Designing a minibinder against an enterococcal DUF3788 protein

The binder covers a largely helical surface of a DUF3788 domain-containing protein from Enterococcus. Nonpolar side chains run through the middle of this surface, with polar groups and exposed backbone at its edges. A 63-residue minibinder lies against it, making contact through two helices.

Target sequence: MTISYFCNKEQQPEVSELPEVLGDTFSLWEKTDHTLKALCPETTGYWKFPTKKAGWTWIDAHKKRVLLYRQPCDKHFRATIVLGETAINMLLNNESITADLKQRVEATTAYTEGRSILIEVRTEQDLDELIFLLPYKLS

Starting binder: NASFSAIERIFIRILLSMIINVENKLKSGKVTDKKQRKRLKKILKRLRKILRSFLMRIAKKKQ

Folding the sequences together gives this model.
């Protein structure tokens, strides 16, 4: 089962296809774009097919550093941010973190490259969690 | 009437939280390893630069 709605390696998606695939959550995808630009104006985006399991993935990057991975899905999208342990420590010590997000971050596996924090973005509240996490990528 | 947007206020608050966290670690005396202290000082310098640049961009946008 491929994560991305776009599972054909030979057919790169067009951004123009996203409104139909994402439905109501396309506005959250657009707000993610605006949020990234507000935080880091030089952010660029491009499609990549990393593995068959992932499928086509939108990469948000700044000077070749990946800030965020996004996979379009049926009527929602998945956003993954990879944070190192120093960033994770600062994040978990921010008193404004919700108890639910804190618990989910604490439950992730700590790999050498960092922890992959997954947000399934379906609602404005899910986007709020992503917005809360993004500045920690800059540390 | 110039004010920060909701997103801008959130980012300022989080960047300040990160700066304060690193400052407290360096002040506490609990981080004694020389390499780790040097790393924290580099992170602090970077975070301060990011916050300053962010604030300057917001001020420019108001004009």
């Amino acid at each position: 089962m491929t994560i991305s709605y776009f599972c054909n390696k030979e057919q790169q998606p067009e951004v123009s296809e996203l409104p139909e695939v994402l439905g109501d959550t396309f506005s959250l995808w657009e707000k993610t774009d605006h949020t990234l630009k507000a935080l880091c104006p030089e952010t660029t985006g491009y499609w990549k097919f990393p593995t068959k399991k992932a499928g086509w993935t939108w990469i948000d990057a700044h000077k070749k550093r990946v800030l965020l991975y996004r996979q379009p899905c049926d009527k929602h999208f998945r956003a993954t941010i990879v944070l190192g342990e120093t960033a994770i420590n600062m994040l978990l010590n921010n008193e404004s973190i919700t108890a639910d997000l804190k618990q989910r971050v604490e439950a992730t596996t700590a790999y050498t490259e960092g922890r992959s924090i997954l947000i399934e973005v379906r609602t404005e509240q899910d986007l709020d969690e992503l917005i809360f996490l993004l500045p920690y990528k800059l540390s | 009437n110039a004010s920060f947007s909701a997103i801008e206020r959130i980012f300022i608050r989080i960047l300040l939280s990160m700066i304060i966290n690193v400052e407290n670690k360096l002040k506490s005396g609990k981080v004694t390893d020389k390499k780790q202290r040097k790393r924290l000082k580099k992170i602090l310098k970077r975070l301060r630069k990011i916050l300053r640049s962010f604030l300057m961009r917001i001020a420019k946008k108001k004009q």

All structures and binding outcomes here are computed predictions, and none comes from an assay. Each candidate is made from the best design so far, called the incumbent, and compared with it.

At the start, the binder's first helix sets Ile7, Phe11, Ile14 and Met18 along a patch that includes the target's Leu39, Ile131, Phe132, Pro135 and Tyr136. The second helix adds Ile50 against the target's Leu138, along with hydrogen bonds from Arg39, Arg46 and Arg57.

1. S17D renders the binder neither more nor less potent in the prediction. Ser17, on the first helix, only grazes the target's Asn94 and Tyr136, while aspartate rests against Asn94. This polar edge seems to accept a charge without rewarding it, and the starting design remains the incumbent.

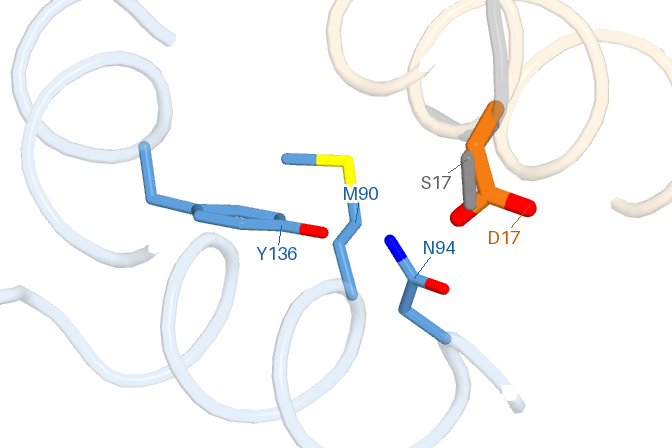
S17D near the target's Met90, Asn94 and Tyr136, with the old side chain gray, the new one orange and target residues blue. Each close-up shows one of several predicted models, with close polar atoms joined by dashes; the text counts only contacts that most of the models share.

2. With I7H, I50V, F54I and R57N, predicted binding moves sharply downward. His7 keeps the target's Ile131, reaches Leu127 and hydrogen-bonds to Asp128. The shorter Asn57, however, loses the bond to the target's Leu39 backbone, and the binder's Asn21 and Lys25 let go of the target's Met90 and Asn89. A new hydrogen bond does not guarantee a better interface, though no one mutation can be blamed.

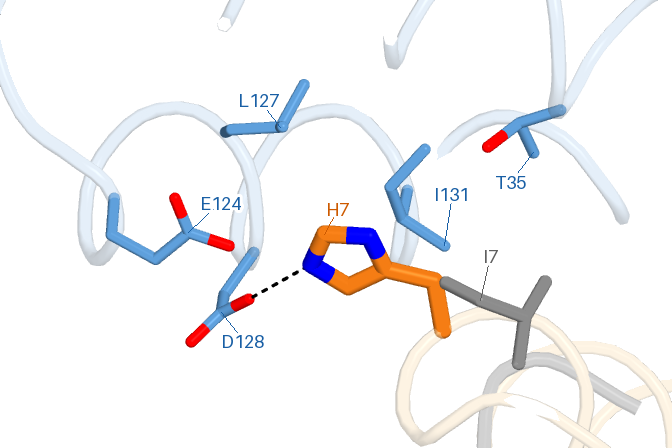
I7H beside the target's Leu127, Asp128 and Ile131.

3. F11V, N21Q, V22A and I50M together are a probable impairment. Phe11 spans the target's Thr35, Leu39, Ile131 and Pro135, whereas valine reaches only Leu39. Gln21 and Met50 keep their predecessors' partners, and Ile7, Ile10 and Leu15 gain packing, but Lys25 and Arg57 each lose a hydrogen bond. Which change matters most is unresolved.

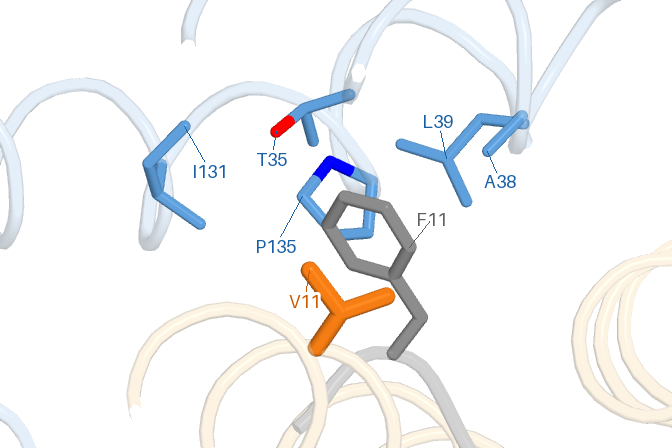
F11V with the target's Thr35, Leu39, Ile131 and Pro135.

4. The combination of I7V, F11Y, K25A and R57K is a large predicted loss for binding. No reliable pose emerges, so the new contacts are unknown. All four original residues touch the target, and trimming some while adding a hydroxyl in the mostly nonpolar site at position 11 may be too much at once.

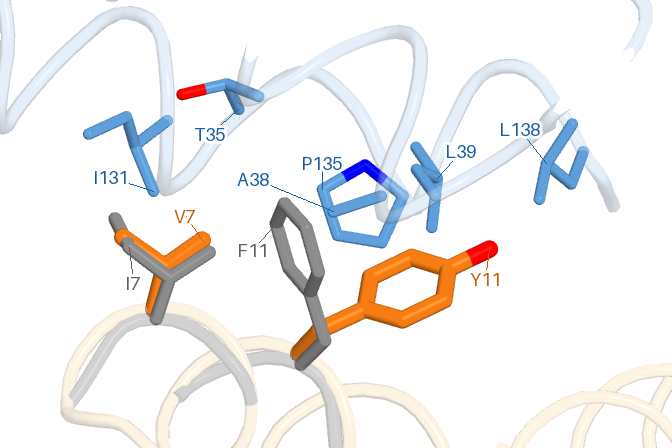
F11Y and I7V laid onto the earlier pose, near the target's Thr35, Leu39, Ile131 and Pro135.

5. F11M is predicted to render the binder far less potent. Methionine keeps the target's Leu39, Ile131 and Pro135 but misses Thr35. The second helix gains some packing, while farther along the first, Ile14, Asn21 and Lys25 lose the target's Tyr136, Met90 and Asn89. Position 11 may therefore influence how the whole helix sits.

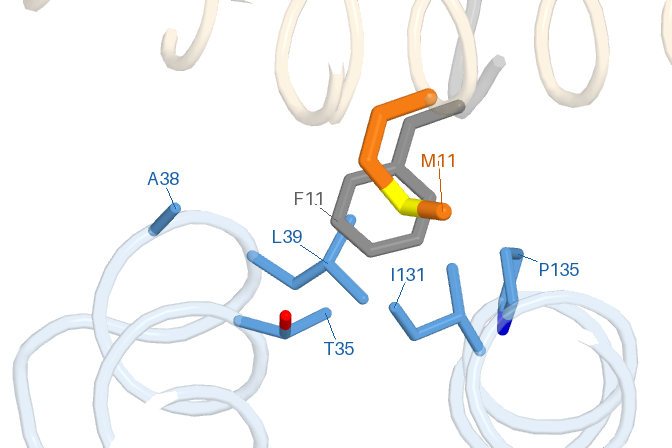
F11M among the target's Thr35, Leu39, Ile131 and Pro135.

6. After I43Y, modelled binding moves downward. Ile43, on the second helix, lies against the target's Thr86, and tyrosine extends to Met90 as well. Ile7 and Ile50 gain contacts, but Phe11 loses the target's Thr35 and Ile131, and Met18 loses Pro135. The larger ring seems to gain its reach at the expense of central packing.

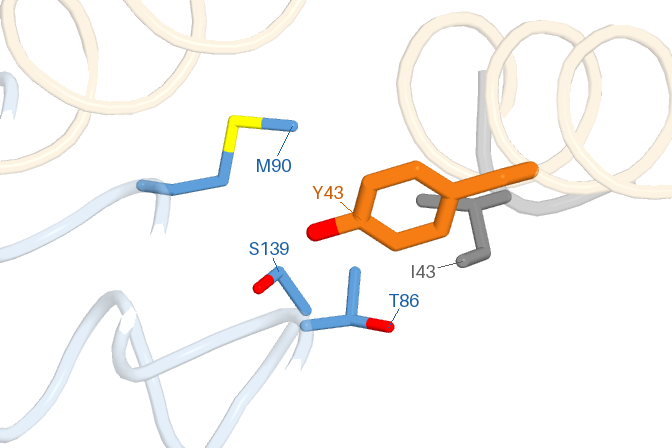
I43Y beside the target's Thr86, Met90 and Ser139.

7. R57S is a probable impairment. Arg57, on the second helix, hydrogen-bonds to the backbone of the target's Ala38 and Leu39 and lies against Pro41, while serine makes no lasting contact. Arginine's length and hydrogen-bond donors plausibly suit the carbonyls exposed where this target helix ends.

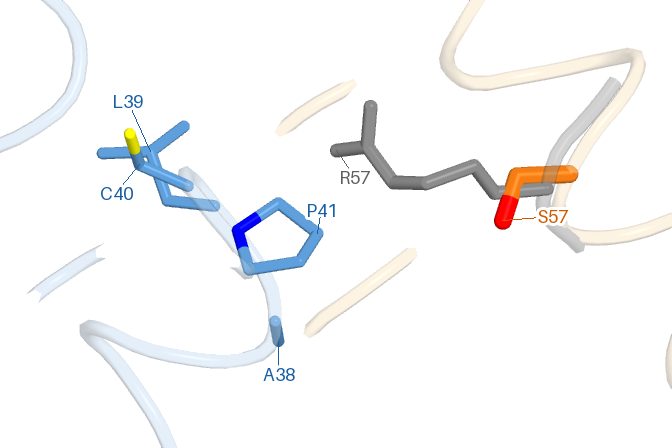
R57S opposite the target's Ala38, Leu39 and Pro41.

8. Taken together, I14V, S17N, N21Q and Q36E are a predicted gain for binding, and this candidate becomes the incumbent. Val14 keeps isoleucine's contacts with the target's Phe132, Pro135 and Tyr136, and Asn17 settles against Asn94. Gln21, one carbon longer than asparagine, adds a hydrogen bond to the target's Met90 backbone and packing on Asn93. Position 36 stays clear of the target. Ile10 and Leu15 gain packing, while Lys25 and Ile43 lose their contacts. The new bond is an attractive explanation, but no candidate isolates it.

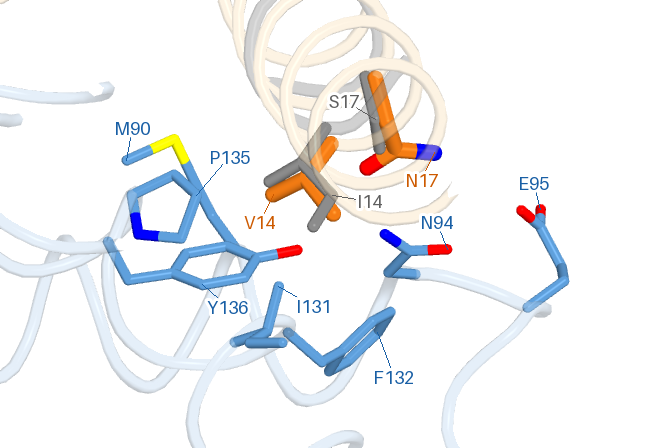
I14V and S17N near the target's Asn94, Phe132, Pro135 and Tyr136.

9. V22A leaves the binder's predicted potency about the same. Valine and alanine both merely brush the target's Met90, so valine's extra methyl groups appear to contribute little. The incumbent stays.

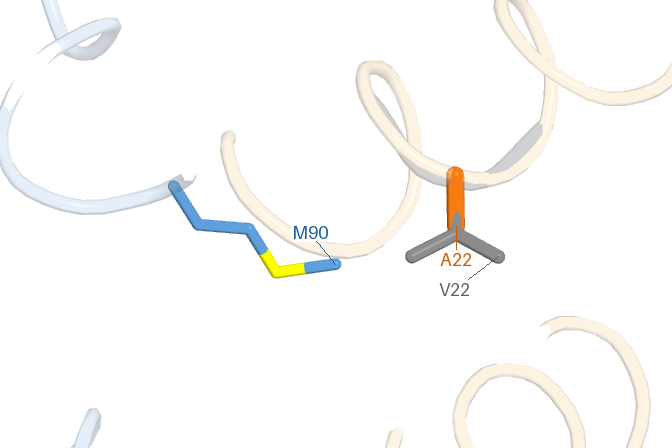
V22A beside the target's Met90.

10. With I10V, L15E, Q21N and R46Y, computed binding moves steeply downward, and the model finds no dependable pose. In the incumbent, Ile10 and Leu15 cover the target's Ile131, Phe132 and Pro135, while Gln21 and Arg46 bond to the backbone of its Met90 and Leu138. A charge beside the proline could be costly, as could disturbing either bond.

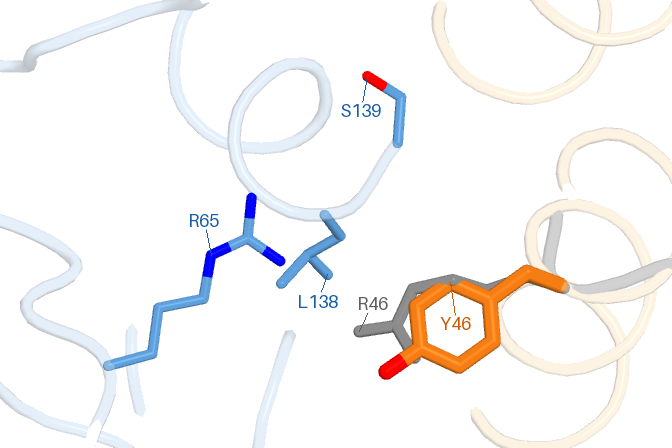
R46Y laid onto the earlier pose, near the target's Arg65, Leu138 and Ser139.

11. V22R is a probable impairment, and a severe one. Valine scarcely meets the target's Met90, yet with arginine the complex has no well-defined pose. A long, charged side chain may not fit here.

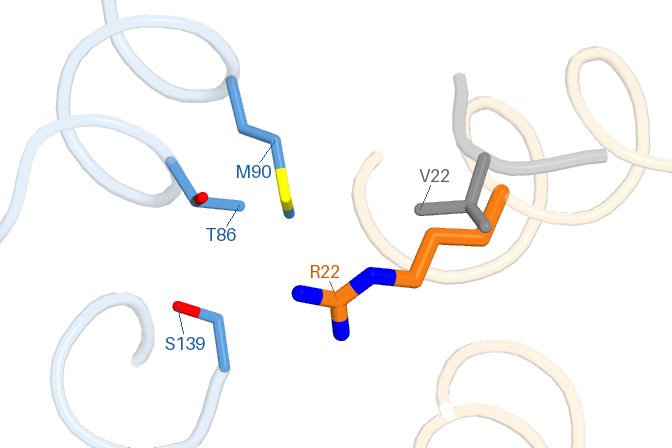
V22R near the target's Thr86, Met90 and Ser139.

12. V22W is a large predicted loss for binding. Tryptophan packs against the target's Thr86 and Met90, more than valine achieves, but the binder's Arg39 loses its hydrogen bond to Thr86. Since alanine is tolerated and arginine and tryptophan are not, limited room is the likely explanation.

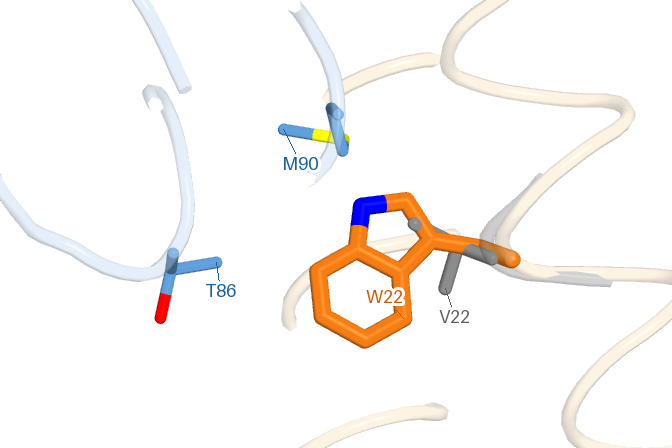
V22W against the target's Thr86 and Met90.

13. L15V, N17R, R39K and R46Q render the binder neither more nor less potent in the model. The pose, however, is different, and these positions give up their contacts with the target's Pro135, Asn94, Thr86 and Leu138, respectively. A tie in another pose does not show that those contacts are dispensable. The incumbent stays.

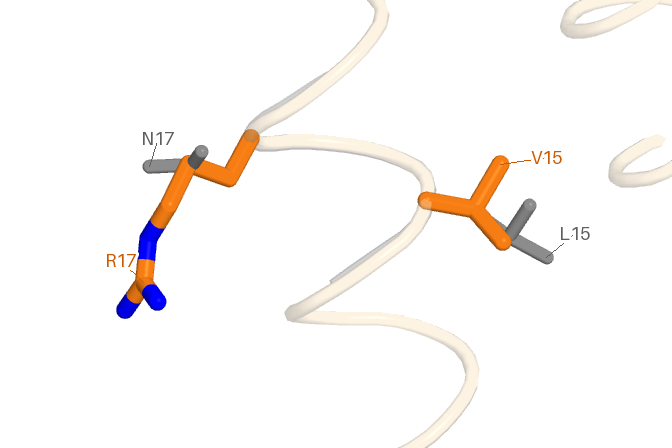
N17R and L15V, with the old binder laid onto the new pose and no target residue close enough to draw.

14. After L15E, R46I, I50V and F54H, predicted binding moves far downward, with no credible pose. Isoleucine cannot supply Arg46's side-chain bond to the target's Leu138, and histidine is more polar than the Phe54 that covers the target's Ala38 and Leu39. As in candidate 10, both Leu15 and Arg46 are replaced, so their effects cannot be separated.

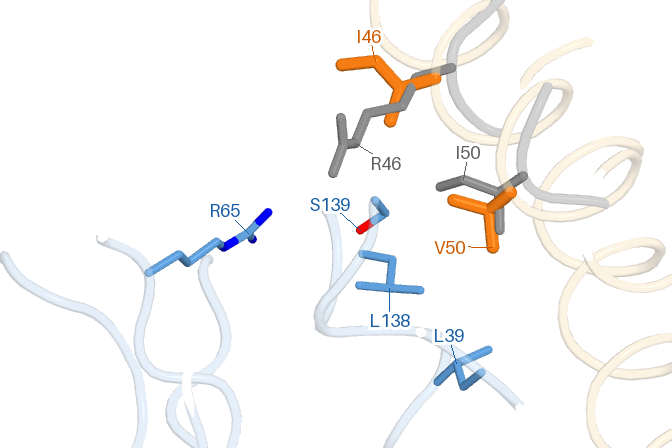
R46I and I50V laid onto the earlier pose, near the target's Leu39, Arg65, Leu138 and Ser139.

15. I10L, Q21G, F54L and R57M are a probable impairment of large size. Leu10 preserves the packing on the target's Ile131 and Phe132, but Gly21 abandons Met90 and Asn93. Leu54 only skims the target's Ala38, and Met57 touches it without arginine's hydrogen bonds. The binder appears to loosen at both ends of the interface, and glycine may also weaken the helix.

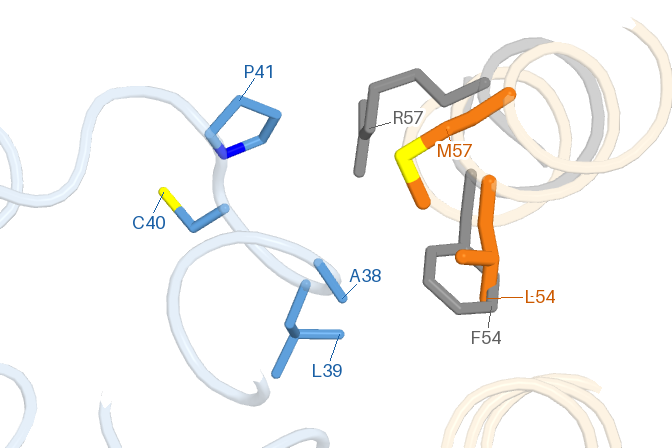
R57M and F54L near the target's Ala38, Leu39 and Pro41.

16. The set F11V, M18L, R39K and R57I is predicted to make little difference to binding, and the incumbent stays. The binder adopts another pose, in which none of these positions holds the target steadily, although all four did before. The lost contacts do not explain the tie.

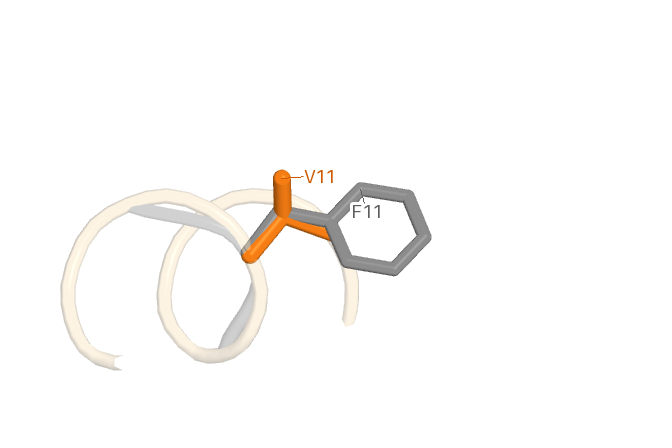
F11V, with the old binder laid onto the new pose and no target residue close enough to draw.

17. F11T renders the binder more potent in the prediction, and this candidate becomes the incumbent. Threonine keeps only the target's Leu39 among phenylalanine's partners. Ile7 now reaches the target's Lys31 and Ile10 its Asp128, while Arg57 trades its bond to the Leu39 backbone for packing on Ala38. A small side chain may let the helix settle differently. Yet Val11 shows similar contacts in candidate 3, amid other mutations, with a worse predicted result, so contacts alone do not explain the gain.

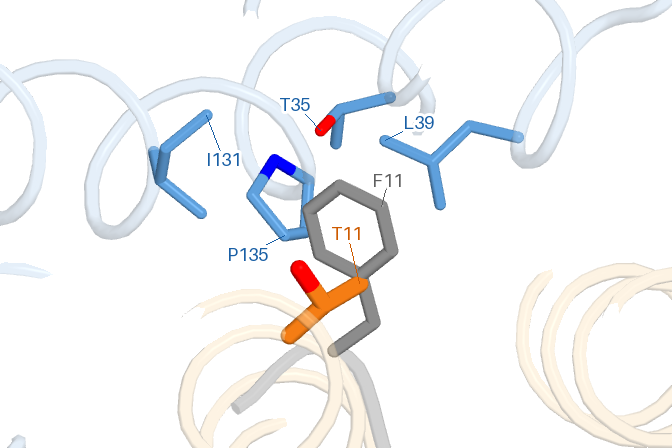
F11T with the target's Thr35, Leu39, Ile131 and Pro135.

18. With F54K, modelled binding moves downward. Phe54 covers the target's Ala38 and Leu39, whereas lysine finds no stable partner. The pose shifts, and Thr11, Leu15 and Gln21 lose the target's Leu39, Pro135 and Asn93. The ring probably steadies the binder on a nonpolar spot that offers little to a charge.

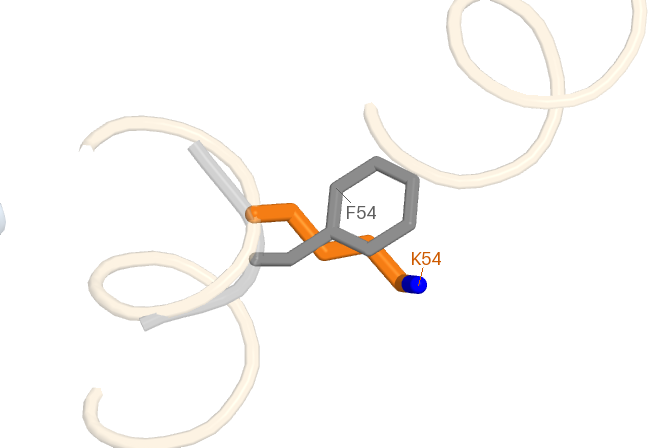
F54K, with the old binder laid onto the new pose and no target residue close enough to draw.

19. T11Q, V14I, Q21V and R39Q are a probable impairment. The binder takes a different pose, and none of the new residues keeps a lasting contact. Packing on the target's Leu39 and central patch disappears at these positions, as do the bonds to its Met90 and Thr86. The cause cannot be assigned to one mutation.

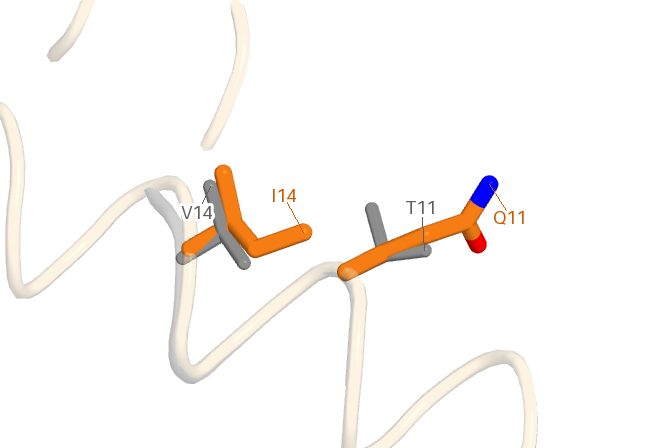
V14I and T11Q, with the old binder laid onto the new pose and no target residue close enough to draw.

The best design is candidate 17, which carries F11T, I14V, S17N, N21Q and Q36E. It is predicted to bind better than the starting design, with a confidently modelled interface.

Final binder: NASFSAIERITIRVLLNMIIQVENKLKSGKVTDKKERKRLKKILKRLRKILRSFLMRIAKKKQ

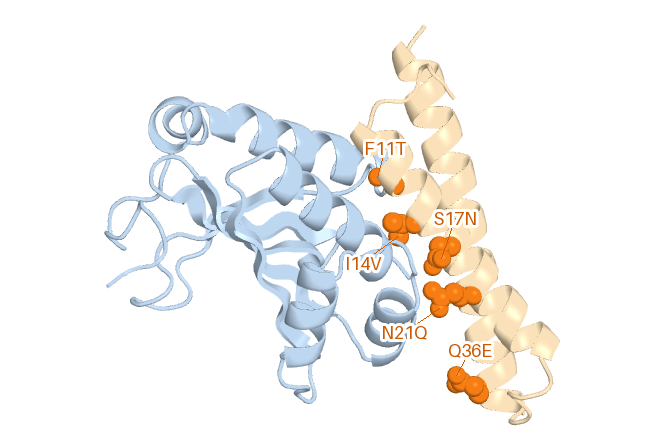
The final complex, with the target pale blue, the binder pale orange and side chains that differ from the start shown as orange spheres.

Against this target, the predictions favor a nonpolar stripe on the binder's first helix. Ile7, Ile10, Val14, Leu15 and Met18 cover the target's Ile131, Phe132, Pro135, Tyr136 and Met90. At position 11 they prefer a small threonine to phenylalanine, and at position 22 a small residue such as valine or alanine. On the second helix, Phe54 covers the target's Ala38 and Leu39, with Leu47 and Ile50 against its Ser139 and Leu138.

At the rim, the favored design uses long hydrogen-bond donors. Gln21, Arg46 and Arg57 reach the backbone of the target's Met90, Leu138 and Ala38, and Arg39 bonds to its Thr86. Of these, only Arg57 is tested alone.

The predictions argue against methionine at binder position 11, bulk at 22, tyrosine at 43, lysine at 54 and serine at 57. Glutamate at 15 is suspect, though it appears only in combinations. Throughout, an added contact is best judged by what it does to the rest of the interface.